User: The target is the quinol monooxygenase YgiN from Hyphomicrobiales: MIIVAGEFRIPEDKRDAFLPAAQKVMAATRQETGCLLYTFAFDLEVAGLVRVFEKWESREALAAHFKTAHMAEWRQALSAIVVSGRSVKAYAADDGEPV

The starting antibody Fv, numbered sequentially along each chain, is: VH: EVQLVESGGGLVQPGGSLRLSCAASGFTLNGKFLNWVRQAPGKGLEWVGEIFKLGDTITTHYAESVKGRFTISRDDSKNSLYLQMNSLKTEDTAVYYCARLDLPLSIPGLPPDVEGPWGQGTTVTVSS VL: DIVMTQTPLSLSVTPGQPASISCKSSQSLSYMFGGDALNWVLQKPGQSPQRLIYEVSKRDSGVPDRFSGSGSGTDFTLKISRVEAEDVGVYYCMQLLHLNTFGQGTKLEIK

Here is the predicted structure of the unmutated complex.
């Protein structure tokens, strides 16, 4: 299993452009084979901070995800929003333990 | 040892059809990006298209120059990839390579990405 | 389509001298977490293409350490620190992010 986790920031005046683009890419990505979880969320305390959390069945599923048309559209939308502070990483992971 | 072997090239007239085959050995096709790449005489490499299957989902993509004329398919029971070429034009004359071109994702805790094989190529000549 | 532009299109190099090939993409090749979908492919005379470098800078098995790749985003470079006779061929940069495309190729010859 692959976990993708991290963050980026958006300018506050770009929230109206960001929200529909983010909702569109999340809806499309959740239909992909091997997508277990795909979420963007605003941070509760830091304005404009977006938290990223994804789960993928395999490296192959994640590779296919990056090559989709909706990801190409998403990258273009992010380029127009001019995101900053981007730090997103992939981790090989097991199922984990309850805590 | 992983291997790809193309076959089915030949001489065909403009407007004709031809079917290329690519036999894979040493690996299975599921989860791999299998590609056709061509090289016209004296020219560079040109991507033709790709096929990817994961679970029940099959995805194909094509270069604009061949879209609507070429179709990529696969037969898992034969571990083989195919290129159906219809409405052939003289500009389709090339050596056609089959290649595994996975998007390399280096992820800590996983094995390193392995070089995908290229076939030796099969020649297609479209001429009257 | 992502356009890949290589410079120069040909090189003639004395053995033992360095060589450098530039590759520029019309769009960023970065995928979400710090990797770039850029490979270098070598086609030696009379042979099928073979991958030389993947993910910008990672050498395939058996590739000598005189080959190095660098860059990010839209600008990438392949360097050969000391060209040898066996290095002749055509070098292509290739993107794998969207609809896979090749640069025009750079033909390397020995003087």
């Amino acid at each position: 299993m692959i976990i993708v986790a991290g963050e980026f920031r958006i300018p506050e005046d770009k929230r109206d452009a960001f929200l529909p683009a983010a909702q569109k890419v999340m809806a499309a990505t959740r239909q992909e084979t091997g997508c277990l979880l795909y979420t963007f969320a605003f941070d509760l305390e830091v304005a404009g901070l977006v938290r990223v959390f994804e789960k993928w069945e395999s490296r192959e599923a994640l590779a296919a995800h990056f090559k989709t048309a909706h990801m190409a559209e998403w990258r273009q939308a992010l380029s127009a929003i001019v995101v900053s502070g981007r730090s997103v990483k992939a981790y090989a992971a097991d199922d984990g333990e309850p805590v | 040892e992983v291997q790809l072997v193309e076959s089915g090239g030949g001489l065909v007239q403009p407007g004709g059809s031809l079917r290329l085959s690519c036999a894979a050995s040493g690996f299975t096709l599921n989860g791999k990006f299998l590609n056709w790449v061509r090289q016209a005489p004296g020219k560079g490499l040109e991507w033709v298209g790709e096929i990817f299957k994961l679970g029940d989902t099959i995805t194909t993509h094509y270069a604009e120059s061949v879209k609507g004329r070429f179709t990529i398919s696969r037969d898992d029971s034969k571990n083989s990839l195919y290129l159906q070429m219809n409405s052939l034009k003289t500009e389709d004359t090339a050596v056609y390579y089959c290649a595994r071109l996975d998007l390399p994702l280096s992820i800590p805790g996983l094995p390193p990405d392995v070089e995908g094989p290229w076939g030796q190529g099969t020649t297609v000549t479209v001429s009257s | 389509d992502i356009v890949m532009t290589q410079t120069p299109l040909s090189l003639s190099v004395t053995p033992g001298q360095p060589a450098s090939i530039s590759c520029k993409s019309s769009q960023s090749l970065s995928y979400m977490f710090g990797g770039d979908a850029l490979n270098w492919v070598l086609q030696k005379p009379g042979q099928s293409p073979q991958r030389l470098i993947y993910e910008v800078s990672k050498r395939d098995s058996g590739v000598p350490d005189r080959f190095s790749g660098s860059g990010s985003g839209t600008d990438f470079t392949l360097k050969i620190s000391r060209v040898e006779a066996e290095d002749v061929g055509v070098y292509y940069c290739m993107q794998l992010l969207h609809l896979n495309t090749f640069g025009q190729g750079t033909k390397l010859e020995i003087k």

All structures and binding outcomes here are predictions from modeled complexes, not measurements.

Does the first candidate, H:L103D, show enhanced predicted affinity over the starting design?

Expert: No, greatly diminished. H: and L: mark the binder's heavy and light chains, and unprefixed residues are the target's. H:L103, in CDR-H3, rests against helix residues A63, F66 and K67, whereas aspartate makes no lasting contact. A short, charged side chain probably suits this largely nonpolar patch poorly. The starting design remains the current lead.

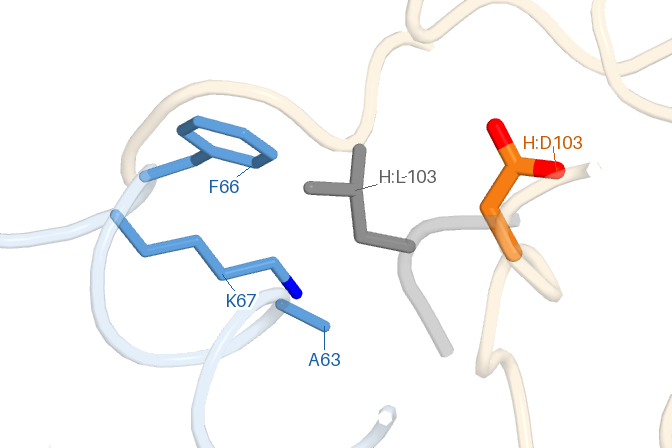
H:L103D, with the old side chain gray, the new one orange, and target residues A63, F66 and K67 blue. Only one of the repeated predictions is pictured each time, with dashes for its possible hydrogen bonds; the text goes by what most predictions agree on, which may be fewer bonds.

User: What is your verdict on L:Y31N: a help, a hindrance, or neither for binding?

Expert: Neither, by the prediction. This CDR-L1 tyrosine lies against F66, which asparagine only grazes. Nearby, L:F33 picks up V4, possibly offsetting the loss. The substitution is not kept.

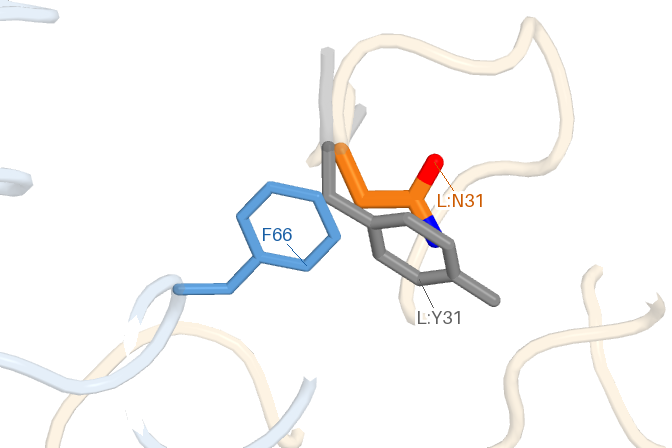
L:Y31N beside target residue F66.

User: Could H:F33L with H:L110Y weaken the interaction?

Expert: Yes, the pair is predicted to weaken it and is dropped. H:F33 in CDR-H1 covers A63, A64 and K67, while leucine merely brushes K67. Tyrosine at H:110 in CDR-H3 keeps R59 and A92 and adds I2. Despite gains elsewhere, H:L54 loses A61, H:L103 loses K67 and H:I107 loses R59. Removing the ring from the helix is a plausible cause, but neither substitution is tested alone.

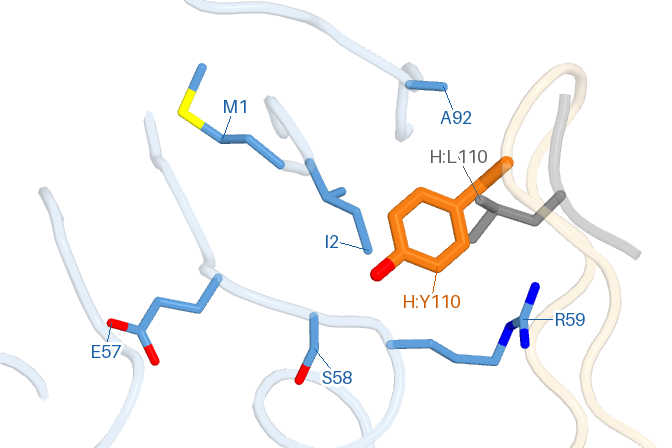
H:L110Y near target residues including I2, R59 and A92.

User: Does L:L96Y bind more tightly or more loosely than the current lead?

Expert: More loosely in the model, so leucine stays. Either residue at this CDR-L3 position only skims K67, but with tyrosine present, H:L103 loses its contact with that lysine. The larger ring may disturb its neighbors while adding nothing itself.

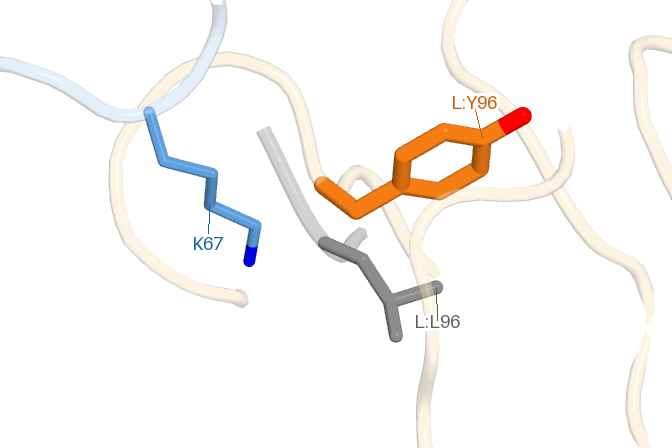
L:L96Y next to target residue K67.

User: Does combining L:Y31D and L:L99K enhance affinity?

Expert: No, predicted affinity is comparable, and the current lead stands. Aspartate still meets F66 as the tyrosine does, and L:F33 again picks up V4. Neither leucine nor lysine at L:99 in CDR-L3 holds a contact with the target, which may be why a charge is tolerated there.

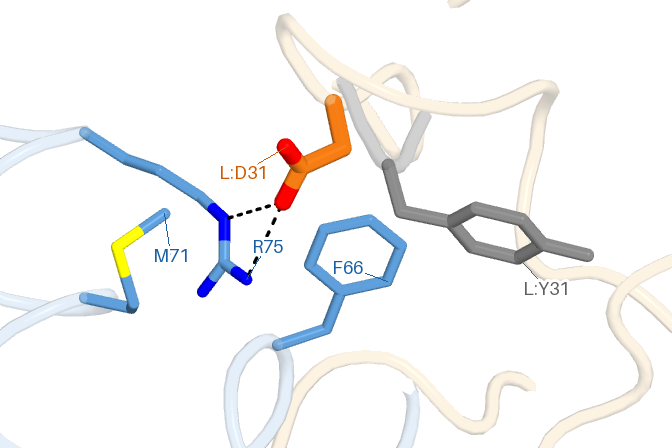
L:Y31D with target residues F66, M71 and R75.

User: Is L:H98Y a help, a hindrance, or neither?

Expert: A help to predicted binding, and this candidate becomes the current lead. The CDR-L3 histidine hardly reaches K67 and A72, whereas tyrosine settles against K67, T68, A69 and A72. A backbone hydrogen bond also appears between L:L96 and K67. The larger ring seems to span the gap to this turn between target helices, perhaps seating the rest of its loop better too.

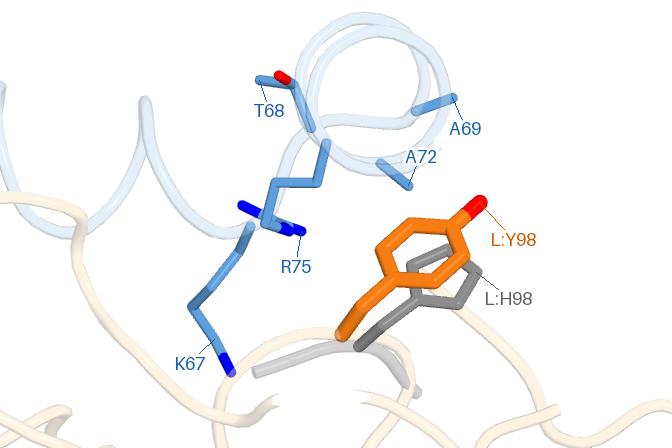
L:H98Y with target residues K67, T68, A69, A72 and R75.

User: Could H:L110E together with L:M32D weaken binding?

Expert: Unlikely; it is expected to stay similar. Glutamate at H:110 trades R59 and A92 for I2, forming no salt bridge with the arginine. L:M32 in CDR-L1 touches L78 in the current lead; aspartate meets F66 instead, but sits near the similarly negative E54. L:F33 adds V4. Gains and costs may cancel, and neither substitution is kept.

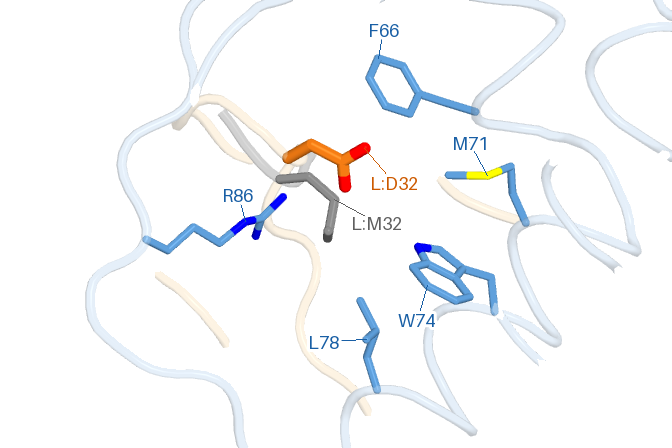
L:M32D among target residues F66, M71, W74, L78 and R86.

User: With H:L105W and L:M32Y, is binding tighter or looser?

Expert: Looser, the prediction says, so both are set aside. Tryptophan in CDR-H3 retains the leucine's contacts with R59, L62, A63 and F66 but loses the backbone hydrogen bond to R59. Tyrosine at L:32 leaves L78 and only grazes F66 and R86. The bond between L:L96 and K67 also disappears, although H:P108 gains a backbone bond with A92. The added bulk may shift the loops, with either substitution potentially responsible.

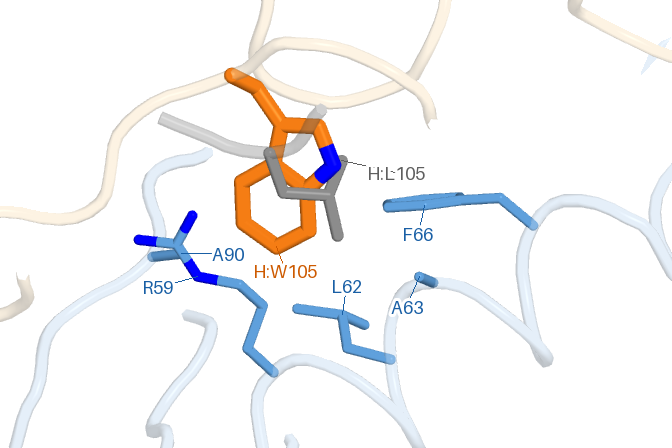
H:L105W with target residues R59, L62, A63, F66 and A90.

User: Does the candidate carrying L:M32E and L:F33I show enhanced affinity over the current lead?

Expert: Yes, predicted affinity is enhanced, and both are carried forward. In place of methionine's contact with L78, glutamate lies along F66, M71 and R86, forming a salt bridge with R75 and a backbone hydrogen bond to R86. Its extra carbon may provide reach that the earlier aspartate lacks. Isoleucine at L:33 keeps F66 and A90, gives up L62, V88 and K89, and adds V4. The salt bridge is an appealing explanation, though the gain belongs to the pair.

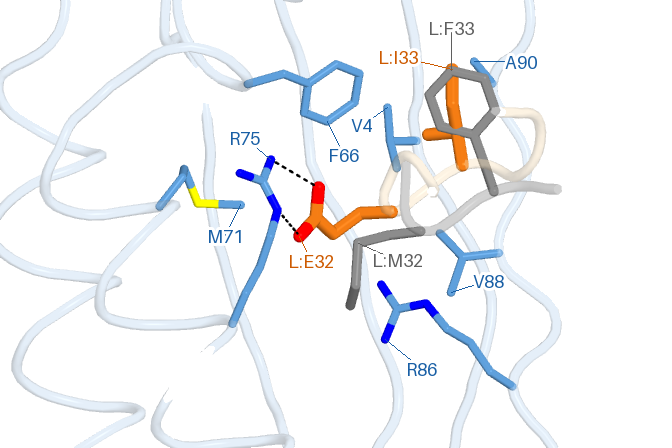
L:M32E and L:F33I with target residues including V4, F66, R75 and R86.

User: What is the verdict on L:I33D plus L:Y98F?

Expert: A predicted hindrance, so the current lead stays. Aspartate abandons the nonpolar V4, F66 and A90 for a salt bridge with R86, contact with S87 and a hydrogen bond to the V88 backbone. Its neighbor L:E32 loses M71 and the R75 bridge, and H:D113 ends up near the like-charged E60. Phenylalanine at L:98 preserves the contacts with T68, A69 and A72, making aspartate the likelier cause. New polar bonds apparently fail to repay what is lost.

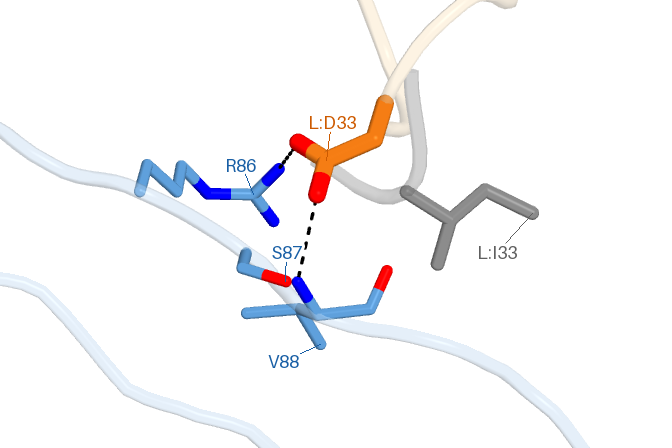
L:I33D near target residues R86, S87 and V88, with the old binder overlaid on the new pose.

User: Could H:E50Y weaken the interaction with the target?

Expert: Unlikely; modeled binding stays similar. This CDR-H2 glutamate forms a salt bridge with K67, while tyrosine leans against the same lysine. L:L99 gains a backbone hydrogen bond to K67, and H:F33 loses A63. The charge pair thus appears replaceable, but with no advantage from the swap, glutamate stays.

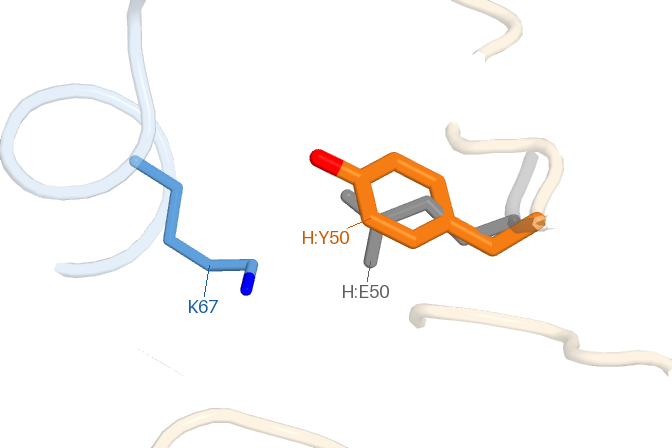
H:E50Y beside target residue K67.

User: Do H:S106K and L:Y31N make binding tighter or looser?

Expert: Neither; this candidate is predicted to bind about as well and is not adopted. Position H:106 in CDR-H3 has no persistent target contact as serine or lysine. Asparagine at L:31 maintains the contact with F66, again suggesting that a ring is optional there.

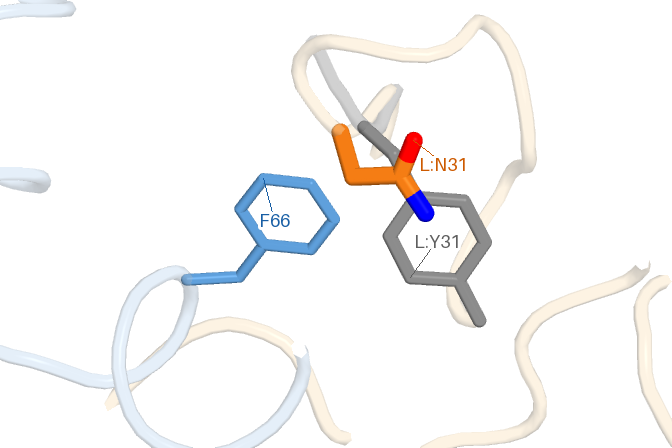
L:Y31N and target residue F66.

User: Is affinity enhanced by H:G31A with L:Y98F?

Expert: No, computed affinity is comparable, and neither is retained. Alanine in CDR-H1 turns a glancing contact with E60 into a fuller one, without evident benefit. Phenylalanine covers T68, A69 and A72 just as tyrosine does. The ring therefore seems to matter more than the hydroxyl, which further implicates L:I33D in the earlier setback.

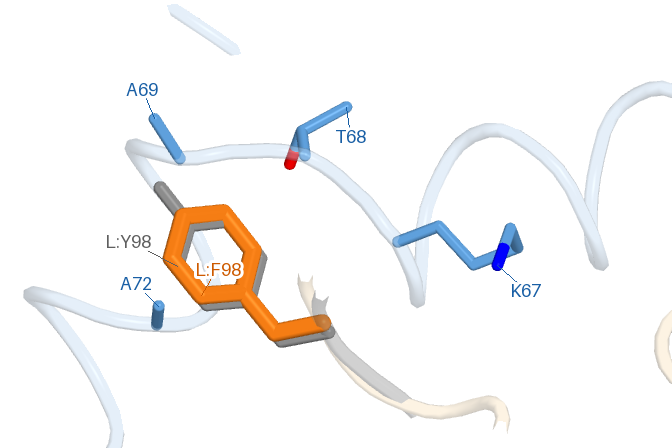
L:Y98F with target residues K67, T68, A69 and A72.

User: Are H:P112L and L:L96T together a help, a hindrance, or neither?

Expert: A help, according to the model, and this candidate becomes the current lead. Proline at H:112 in CDR-H3 has no stable contact, whereas leucine reaches R59. Threonine at L:96 keeps the backbone hydrogen bond to K67. H:F52 and H:L54 gain E60 and H:I107 gains A92, while H:L103 loses A63. A closer fit around R59 and E60 may explain the gain, but the substitutions' effects cannot be separated.

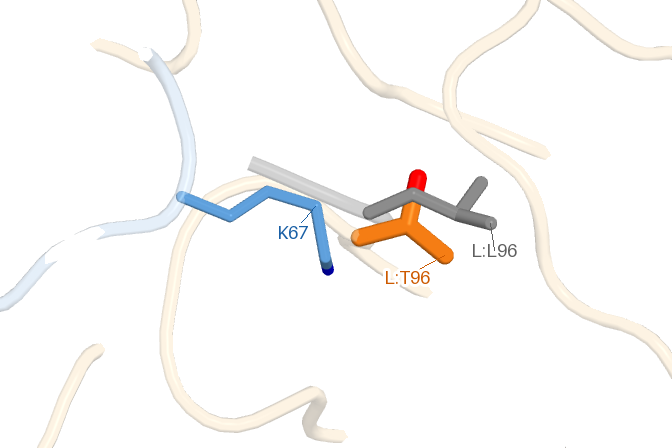
L:L96T beside target residue K67.

User: Could H:F33E and L:E32Y weaken binding?

Expert: Yes, they are expected to, and both are dropped. Glutamate at H:33 loses the ring's hold on A63, A64 and K67, and H:L103 comes away from F66 and K67. Tyrosine at L:32 hydrogen-bonds to E54 and H65 but forfeits the R75 salt bridge and the backbone bond to R86. A new bridge between H:D102 and K67 is evidently not enough. Either substitution could be responsible.

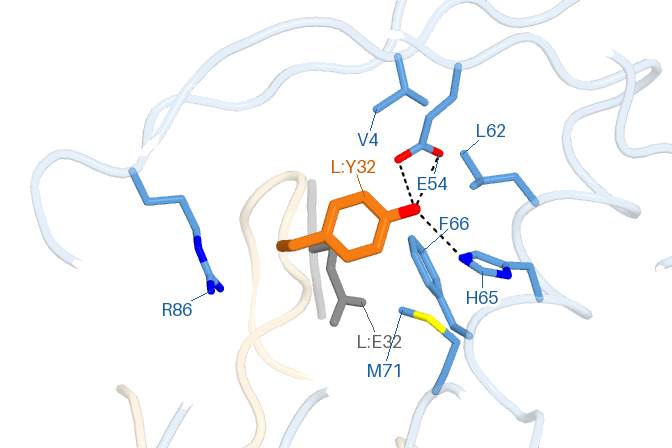
L:E32Y among target residues including E54, H65, F66, M71 and R86.

User: Does the candidate with H:L54T and H:P111Q bind more tightly or more loosely?

Expert: Neither; its predicted binding is about the same, so the current lead holds. Threonine in CDR-H2 keeps T33 and A61 but loses E60, as does H:F52, and H:L103 exchanges K67 for A63. Glutamine at H:111 in CDR-H3 preserves the hydrogen bond to R59, presumably because a backbone bond needs no particular side chain.

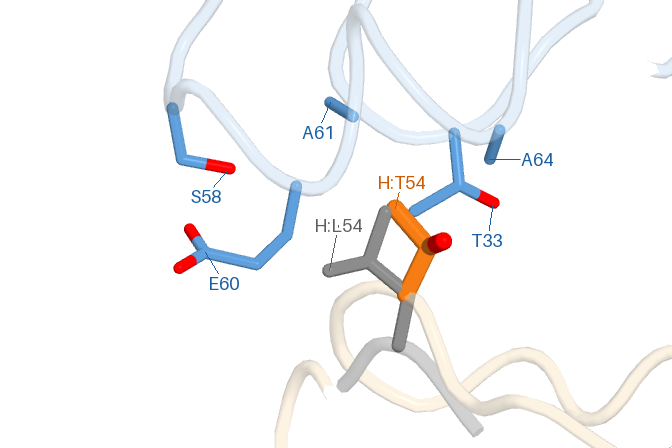
H:L54T with target residues including T33, E60 and A61.

User: Does H:P111E with L:Y31N enhance affinity over the current lead?

Expert: No, the prediction is comparable, and neither is kept. Glutamate maintains the backbone hydrogen bond to R59 without forming a salt bridge, and asparagine still touches F66. Placing an acid near an arginine does not ensure that they pair.

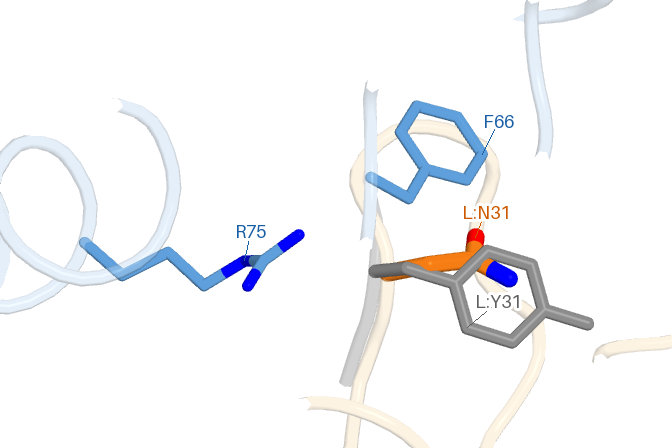
L:Y31N with target residues F66 and R75.

User: Which design comes out best, and what does this target want from a binder?

Expert: The best carries H:P112L, L:M32E, L:F33I, L:L96T and L:H98Y. It is predicted to bind far better than the start, with a confidently modeled interface.

Its sequence is: VH: EVQLVESGGGLVQPGGSLRLSCAASGFTLNGKFLNWVRQAPGKGLEWVGEIFKLGDTITTHYAESVKGRFTISRDDSKNSLYLQMNSLKTEDTAVYYCARLDLPLSIPGLPLDVEGPWGQGTTVTVSS VL: DIVMTQTPLSLSVTPGQPASISCKSSQSLSYEIGGDALNWVLQKPGQSPQRLIYEVSKRDSGVPDRFSGSGSGTDFTLKISRVEAEDVGVYYCMQTLYLNTFGQGTKLEIK

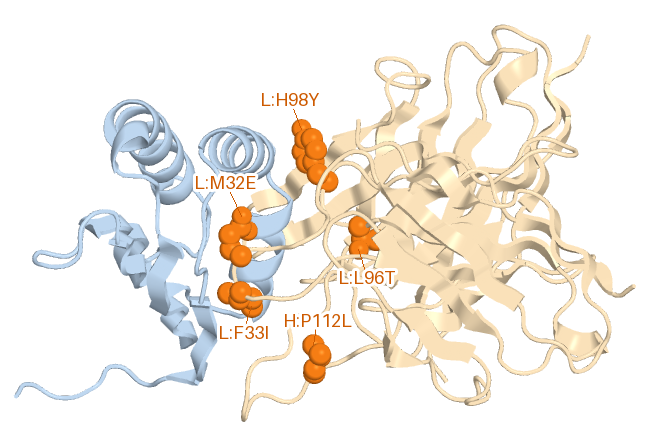
The final complex, with the target pale blue, the binder pale orange and side chains that differ from the start as orange spheres.

The predictions favor nonpolar coverage of the helix from R59 to K67, with a ring at H:33 and leucines at H:103 and H:105, while H:I107 covers the neighboring strands. They also favor tyrosine or phenylalanine at L:98 against T68, A69 and A72. Paired substitutions support glutamate at L:32 facing R75 alongside isoleucine at L:33, and leucine at H:112 against R59 together with threonine at L:96. K67 accepts either glutamate or tyrosine at H:50, and L:31 and H:111 tolerate polar replacements.

Above all, the predictions argue against aspartate at H:103. Acids at the nonpolar contacts H:33 and L:33 also look unfavorable, as do bulky rings at L:96, H:105 and L:32, although among these only L:L96Y is tested alone.